The binder covers a patch of strands and loops on a Cupin 2 conserved barrel domain protein from Clostridium, where charged side chains lie beside aromatic rings and prolines. It is a helical minibinder of 83 residues. All structures and outcomes here are computed predictions, untested by experiment.

Target sequence: MQLVRISDHQVYSDDRFVKKDMINEEKALMFMLNLKPGQEIPPHTHGERGLIIYVVSGSGTLSVSNKTEKIAVGDAIYCSGNELFSMKNTSEGNLSCFASLTK

Starting binder sequence: GERELLLKGMKTMKEVAEKIGDEKVKKFHAKEYEKAKKMDLNELKSAFMGDNAKLSKEAEKIGSEELKKKLKKIFKEAQKILF

Predicted structure:
């Protein structure tokens, strides 16, 4: 069993978004995506792994295959590995998401 | 390994930035490459993604399909280690 405390991994940078690894297993990667206001994760795909995102705190926008959605605390999103994913903190506060890539 | 591949990509981005012909873009990516040598792997992955996107916007601004294609290629080569 591996236990992580999400609050220990809500780390931010003035320079760019932070991907903070928490658990790295062959079948599942678990990490935080942490964005200050205005920061973004650029469009990309994940190959054979599906992406799961849960918004821990804050709000922003998320785009999957040309569809854009507002996201906020409590939202959960799934994106297949072939879909083009991006995310932006369009709010005035910090955005923190739990993320997992699975296969 | 993974670190060497990402550093090669950052070096390629520095070279692309030199071809863009904007002095601020050139200086930014030169500094990023020097910083990248000291980044841990997680920070390097984030820098790689962000810097590639910024430079792709600059290549688009000048209308260079060659440079855009080069930046897409290095991102594709790094994709399986970025996540």
């Amino acid at each position: 069993m591996q236990l992580v405390r999400i609050s220990d991994h809500q780390v931010y940078s003035d320079d760019r978004f932070v991907k903070k690894d928490m658990i790295n297993e062959e079948k599942a990667l678990m990490f935080m995506l942490n964005l200050k206001p205005g920061q973004e994760i650029p469009p990309h795909t994940h190959g054979e792994r599906g992406l799961i995102i849960y918004v821990v705190s804050g709000s922003g926008t998320l785009s999957v295959s040309n569809k854009t959605e507002k996201i906020a605390v409590g939202d959960a999103i799934y994106c297949s590995g072939n879909e083009l994913f991006s995310m932006k903190n369009t709010s005035e506060g910090n955005l923190s998401c739990f993320a997992s890539l699975t296969k | 390994g993974e670190r060497e591949l990402l550093l090669k990509g950052m070096k390629t981005m520095k070279e692309v930035a030199e071809k863009i012909g904007d002095e601020k873009v050139k200086k930014f990516h030169a500094k990023e490459y020097e910083k990248a040598k000291k980044m841990d792997l997680n920070e390097l992955k984030s820098a790689f993604m962000g810097d590639n996107a910024k430079l792709s916007k600059e290549a688009e601004k000048i209308g260079s399909e060659e440079l855009k294609k080069k930046l897409k290629k290095i991102f594709k080569e790094a994709q399986k280690i970025l996540f």

Initially, binder helix 3 runs across target Arg16, Phe17, Lys19 and Asp21 and reaches target Glu40, Pro42 and His44. Helix 4 and the binder's terminal residue meet the target loop from His44 to His46. Each mutant is compared with the parent, the best design up to that point. Swaps always refer to the binder.

## Mutant 1

In p.Glu43Asp + p.Asp51Tyr, both swaps fall in helix 3. The parent's Glu43 forms a salt bridge with target Arg16, which binder Asp51 only grazes. The predicted effect is negative, and the starting design remains the parent. The mutant cannot be placed reliably on the target, so no contacts are available to explain the result.

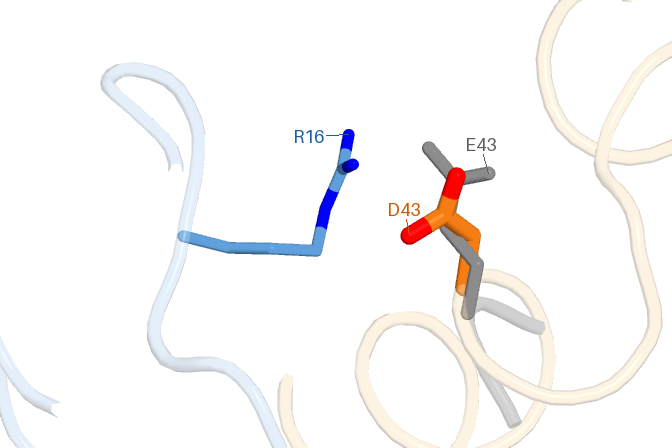
The p.Glu43Asp swap beside target Arg16, with the old side chain in gray, the new one in orange and target residues in blue. Throughout, dashed lines are the polar contacts of just the one model drawn; only those that persist from model to model count as bonds in the text.

## Mutant 2

The pair p.Glu43Asp + p.Gly50Val again shortens the acid paired with target Arg16, and replaces a helix 3 glycine that scarcely reaches target Pro42. It is computed to be strongly favorable and becomes the parent. Binder Asp43 keeps the salt bridge, Val50 rests against target Phe17 and Pro42, and binder Phe83 gains contact with target Phe31. Valine plausibly fills a nonpolar gap that glycine leaves open, although neither swap is tested alone.

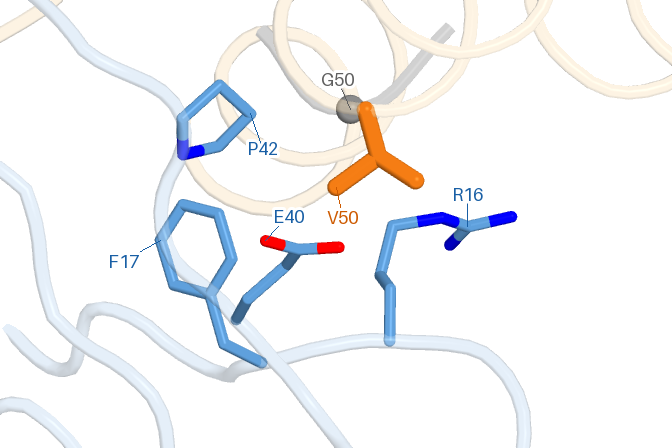
The p.Gly50Val swap among target Arg16, Phe17, Glu40 and Pro42.

## Mutant 3

On helix 3, p.Asn42Lys + p.Ala47Gly replaces an asparagine hydrogen-bonded to target Lys19 and Asp21 and an alanine lying against target Arg16. The predicted effect is strongly negative, and neither swap is kept. Binder Lys42 merely brushes target Lys19, Gly47 hardly meets target Arg16, and binder Met49 and Val50 both lose target Pro42. Lost hydrogen bonds and the tendency of glycine to loosen a helix may both contribute.

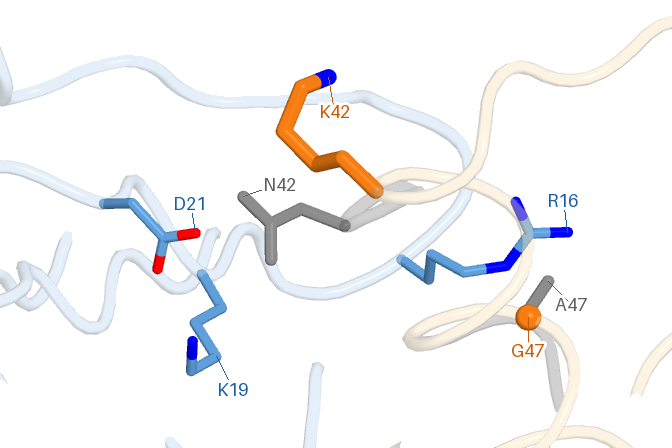
The p.Asn42Lys + p.Ala47Gly swaps with target Arg16, Lys19 and Asp21.

## Mutant 4

The swaps p.Ser46Asp + p.Val50Ala alter the middle of helix 3. Binder Ser46 nestles against target Arg16 and Phe17, hydrogen-bonding to the latter's backbone, while Val50 covers target Phe17 and Pro42. This combination is computed to be highly unfavorable, so the parent stands. No dependable bound arrangement emerges. Possibly a charged aspartate fits poorly in the serine's close quarters, while alanine gives up nonpolar surface.

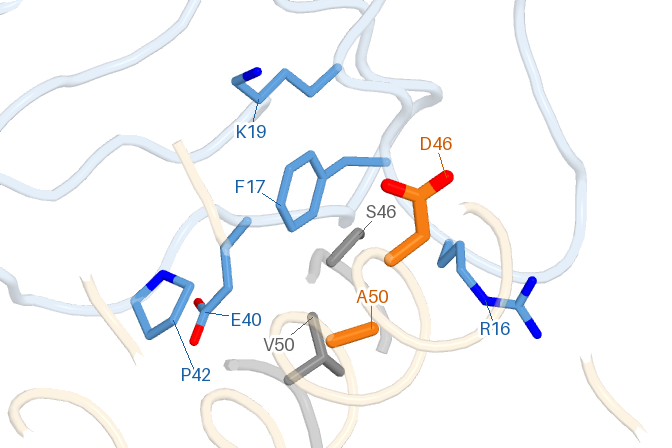
The p.Ser46Asp + p.Val50Ala swaps near target Arg16, Phe17, Lys19 and Pro42.

## Mutant 5

With p.Asp43Leu + p.Gln79Met, nonpolar residues replace the acid paired with target Arg16 and a helix 4 glutamine that hydrogen-bonds to the backbone and side chain of target Thr45. A large negative effect is predicted, and the pair is dropped. Binder Leu43 leans on target Arg16 and Met79 on target His46, while binder Asn42 loses its hydrogen bonds. Salt bridges appear elsewhere, but apparently neither these nor the new packing make up for the lost polar contacts.

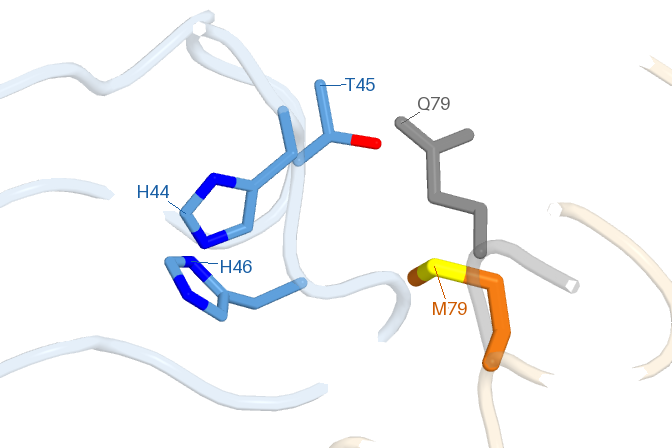
The p.Gln79Met swap beside target His44, Thr45 and His46.

## Mutant 6

At the C-terminal end, p.Gln79Lys + p.Phe83Tyr changes the partner of target Thr45 and the terminal ring, which sits among target Phe17, Lys19, Phe31, His44, His46 and Leu101. The mutant is computed to be unfavorable by a wide margin and is set aside. Binder Lys79 still bonds to the side chain of target Thr45, but the backbone bond passes to binder Tyr83, which loses target Phe17, Lys19 and Phe31. The added hydroxyl may draw the ring away from its aromatic neighbors.

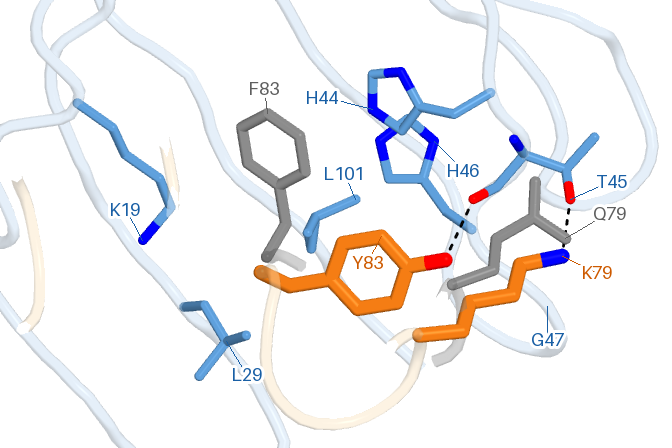
The p.Gln79Lys + p.Phe83Tyr swaps with target Lys19, His44, Thr45, His46 and Leu101.

## Mutant 7

In p.Ala47Gln + p.Lys57Leu, helix 3 exchanges the alanine against target Arg16 and a lysine in marginal contact with target Glu40. The predicted effect is sharply negative, leaving the parent in place. Binder Gln47 only skims target Arg16, and Leu57 finds no lasting partner. The salt bridge from binder Glu32 to target Arg16 disappears, as do the hydrogen bonds of binder Asn42. Glutamine may be too long for this spot, though its share of the loss is unresolved.

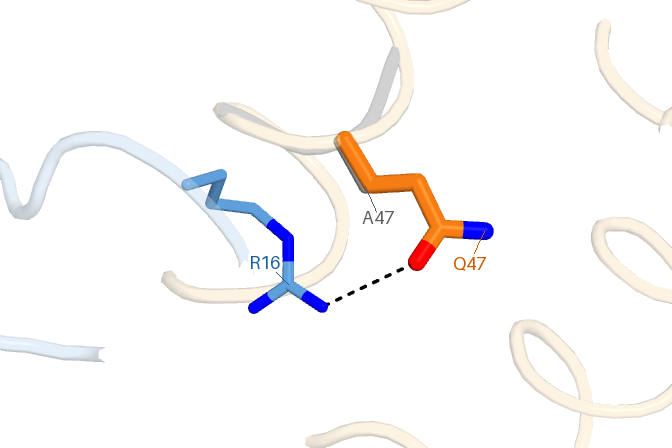
The p.Ala47Gln swap next to target Arg16.

## Mutant 8

The combination p.Asp43Arg + p.Phe83Tyr reverses the charge facing target Arg16 and adds a hydroxyl to the ring contacting target Phe17 and Phe31. It is computed to be very unfavorable and is not retained. Binder Arg43 has no stable contact, probably because target Arg16 repels it. Binder Tyr83 again bonds to the backbone of target Thr45 and leaves both phenylalanines, though its own backbone bonds to target Lys19. Binder Asn42 also loses its hydrogen bonds.

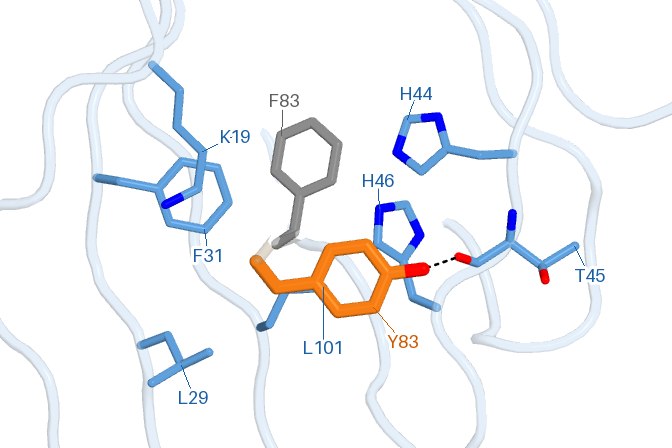
The p.Phe83Tyr swap among target Lys19, Phe31, Thr45, His46 and Leu101.

## Mutant 9

Here p.Asn42Trp + p.Phe75Asp replaces the amide bonded to target Lys19 and Asp21 and a helix 4 ring lying on target His44. The prediction is a large negative effect, and the parent is unchanged. Binder Trp42 settles on target Val18 instead, and Asp75 makes no persistent contact. Each site seems to receive unsuitable chemistry: bulk where hydrogen bonds are made, and a short acid where a ring supplies packing.

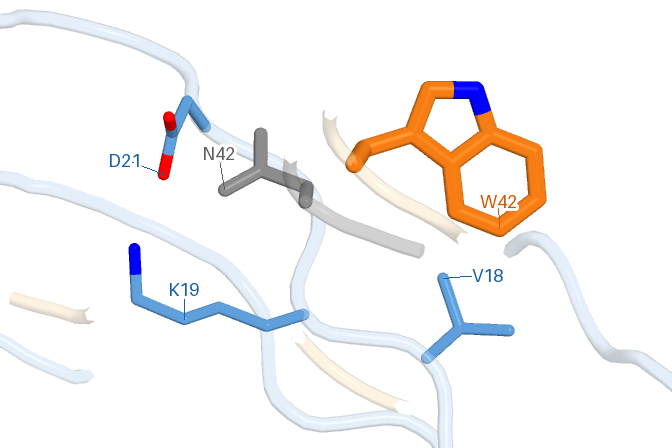
The p.Asn42Trp swap with target Val18, Lys19 and Asp21.

## Mutant 10

In p.Asn42Asp + p.Phe83Trp, the partner of target Lys19 and Asp21 becomes acidic, and the terminal ring near target Phe17 and Phe31 grows. The pair is computed to be unfavorable and is discarded. Binder Trp83 loses target Phe17 but reaches target Leu33 and Ile41 and hydrogen-bonds to target His44. Binder Asp42 puts a negative charge beside target Asp21. That repulsion could outweigh the added contacts, so the value of tryptophan alone stays unknown.

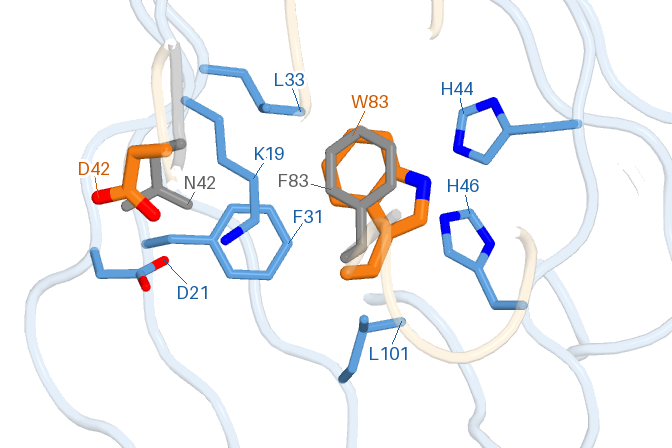
The p.Asn42Asp + p.Phe83Trp swaps with target Lys19, Asp21, Phe31, Leu33 and His44.

## Mutant 11

The swaps p.Asp51Tyr + p.Gln79Glu replace a helix 3 aspartate with no consistent target contact and the glutamine bonded to target Thr45. The predicted effect is positive, and both pass into the new parent. Binder Tyr51 lies against target Arg16 and hydrogen-bonds to it. Binder Glu79 preserves the bonds to target Thr45 while adding packing against it and target His44. Either swap may help, since rings pair well with arginine and carboxylates are good hydrogen-bond acceptors. Tyr51 also occurs in mutant 1, so its value may depend on neighbors such as binder Val50.

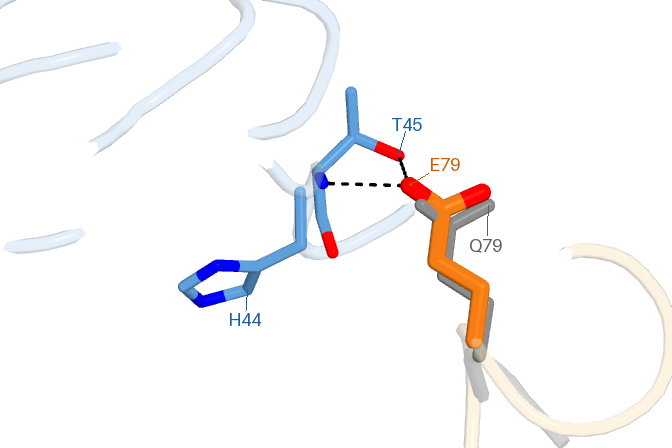
The p.Gln79Glu swap beside target His44 and Thr45.

## Mutant 12

With p.Asn42Arg + p.Phe75Leu, the binder exchanges the asparagine at target Lys19 and Asp21 and the ring on target His44. The result is computed to be strongly unfavorable, and the parent is kept. Binder Arg42 lies along target Val18 and Lys19 without the former hydrogen bonds, while Leu75 just grazes target Pro43 and His44. Arginine is probably too long to reproduce the amide's geometry, and leucine seems a poor substitute for a flat ring.

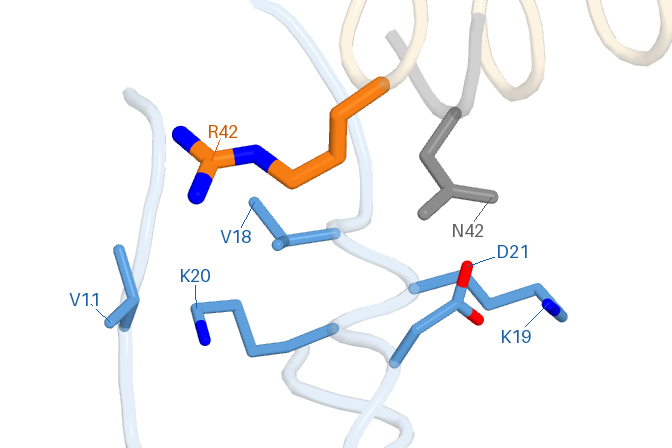
The p.Asn42Arg swap near target Val18, Lys19 and Asp21.

## Mutant 13

Both swaps in p.Met39Glu + p.Tyr51Arg border target Arg16, which the binder's loop residue Met39 touches lightly and Tyr51 holds through packing and hydrogen bonding. Their predicted effect is strongly negative, and neither carries forward. Binder Glu39 gains a salt bridge to target Arg16 but also approaches the like charge of target Asp15. Binder Arg51 disengages, and binder Asn42 loses its contacts. An extra ion pair apparently cannot offset these costs.

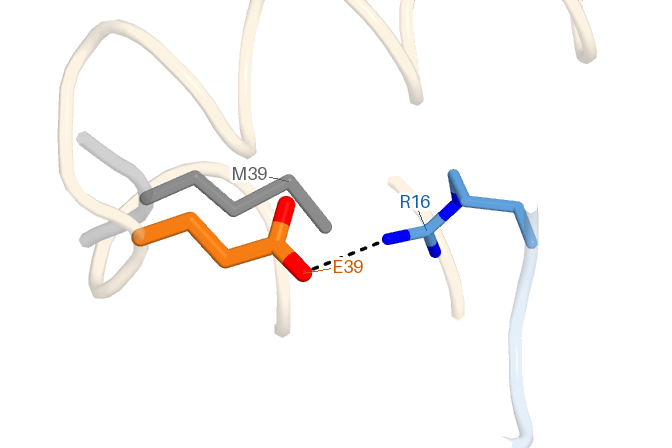
The p.Met39Glu swap next to target Arg16.

## Mutant 14

In p.Tyr51Glu + p.Phe75Lys, charged residues replace the rings on target Arg16 and His44, respectively. This is computed to be highly unfavorable, so the parent stays. Binder Glu51 forms no steady contact despite a charge complementary to arginine. Binder Lys75 bonds to the backbone of target Pro43, and binder Glu79 loses its backbone bond to target Thr45. The loss of aromatic packing is a likely contributor.

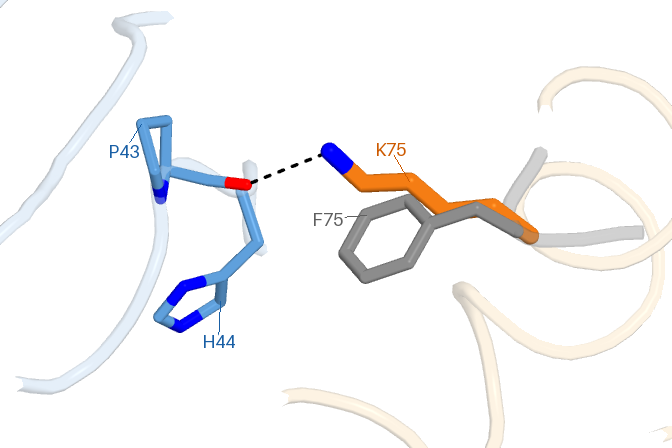
The p.Phe75Lys swap with target Pro43 and His44.

## Mutant 15

The pair p.Ala47Ser + p.Glu79Asp adds a hydroxyl to the alanine on target Arg16 and shortens the acid contacting target His44 and Thr45. A negative effect is predicted, and the swaps are not adopted. Binder Ser47 keeps the packing and hydrogen-bonds to target Arg16, but the salt bridge from binder Asp43 is lost. Binder Asp79 retains only the side-chain bond to target Thr45, suggesting that it is too short to engage the loop fully.

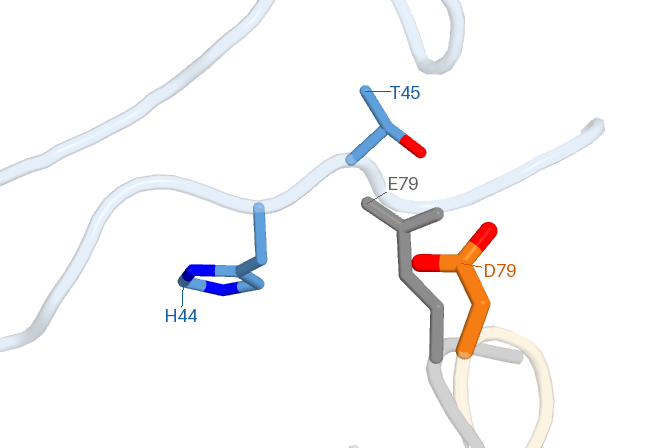
The p.Glu79Asp swap beside target His44 and Thr45.

## Mutant 16

In p.Asp43Ile + p.Phe75Ile, isoleucine replaces both the acid paired with target Arg16 and the ring on target His44. The predicted effect is large and negative, and the parent is retained. The binder's placement is too uncertain for contacts to be read. Removing both a complementary charge and an aromatic surface is a plausible cause.

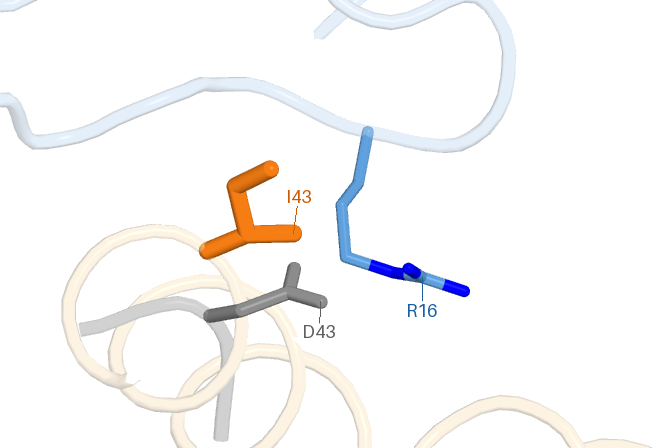
The p.Asp43Ile swap near target Arg16.

## The resulting design

The best design is mutant 11, which carries p.Glu43Asp + p.Gly50Val + p.Asp51Tyr + p.Gln79Glu. It is computed to be far more favorable than the start, and its interface is predicted with confidence.

Final binder sequence: GERELLLKGMKTMKEVAEKIGDEKVKKFHAKEYEKAKKMDLNDLKSAFMVYNAKLSKEAEKIGSEELKKKLKKIFKEAEKILF

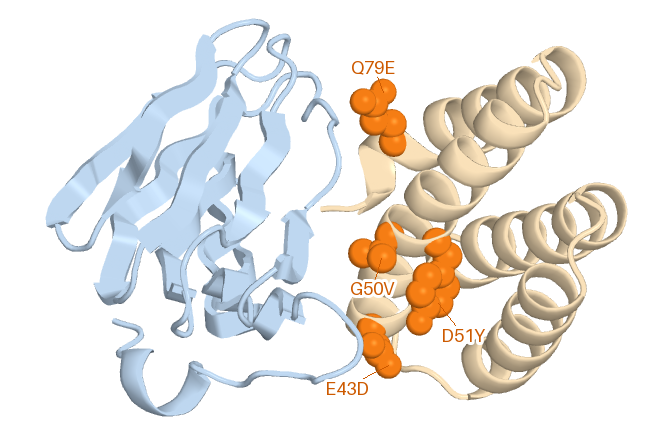
The whole final complex, with the target in pale blue, the binder in pale orange and side chains that differ from the start as orange spheres.

On helix 3, the predictions favor surrounding target Arg16 with an acid at binder position 43, a small alanine at 47 and, in this context, tyrosine at 51. Serine at 46 and valine at 50 fit against target Arg16 and Phe17, while binder Met49 and Ala53, never varied, cover target Pro42. At binder position 42, a neutral asparagine suits the oppositely charged target Lys19 and Asp21, presumably because it can both accept and donate hydrogen bonds.

Toward the binder's C terminus, the predictions favor phenylalanine at 75 against target His44, and a glutamate at 79 long enough to bond to both the backbone and side chain of target Thr45. Phenylalanine at 83 links target Phe17 and Phe31 with the histidine loop.

The predictions disfavor designs that put like charges beside target Arg16 or Asp21, trade polar anchors for nonpolar side chains, remove the binder's interface rings, or place tyrosine at 83. Because every mutant combines swaps, these preferences for individual positions remain inferences.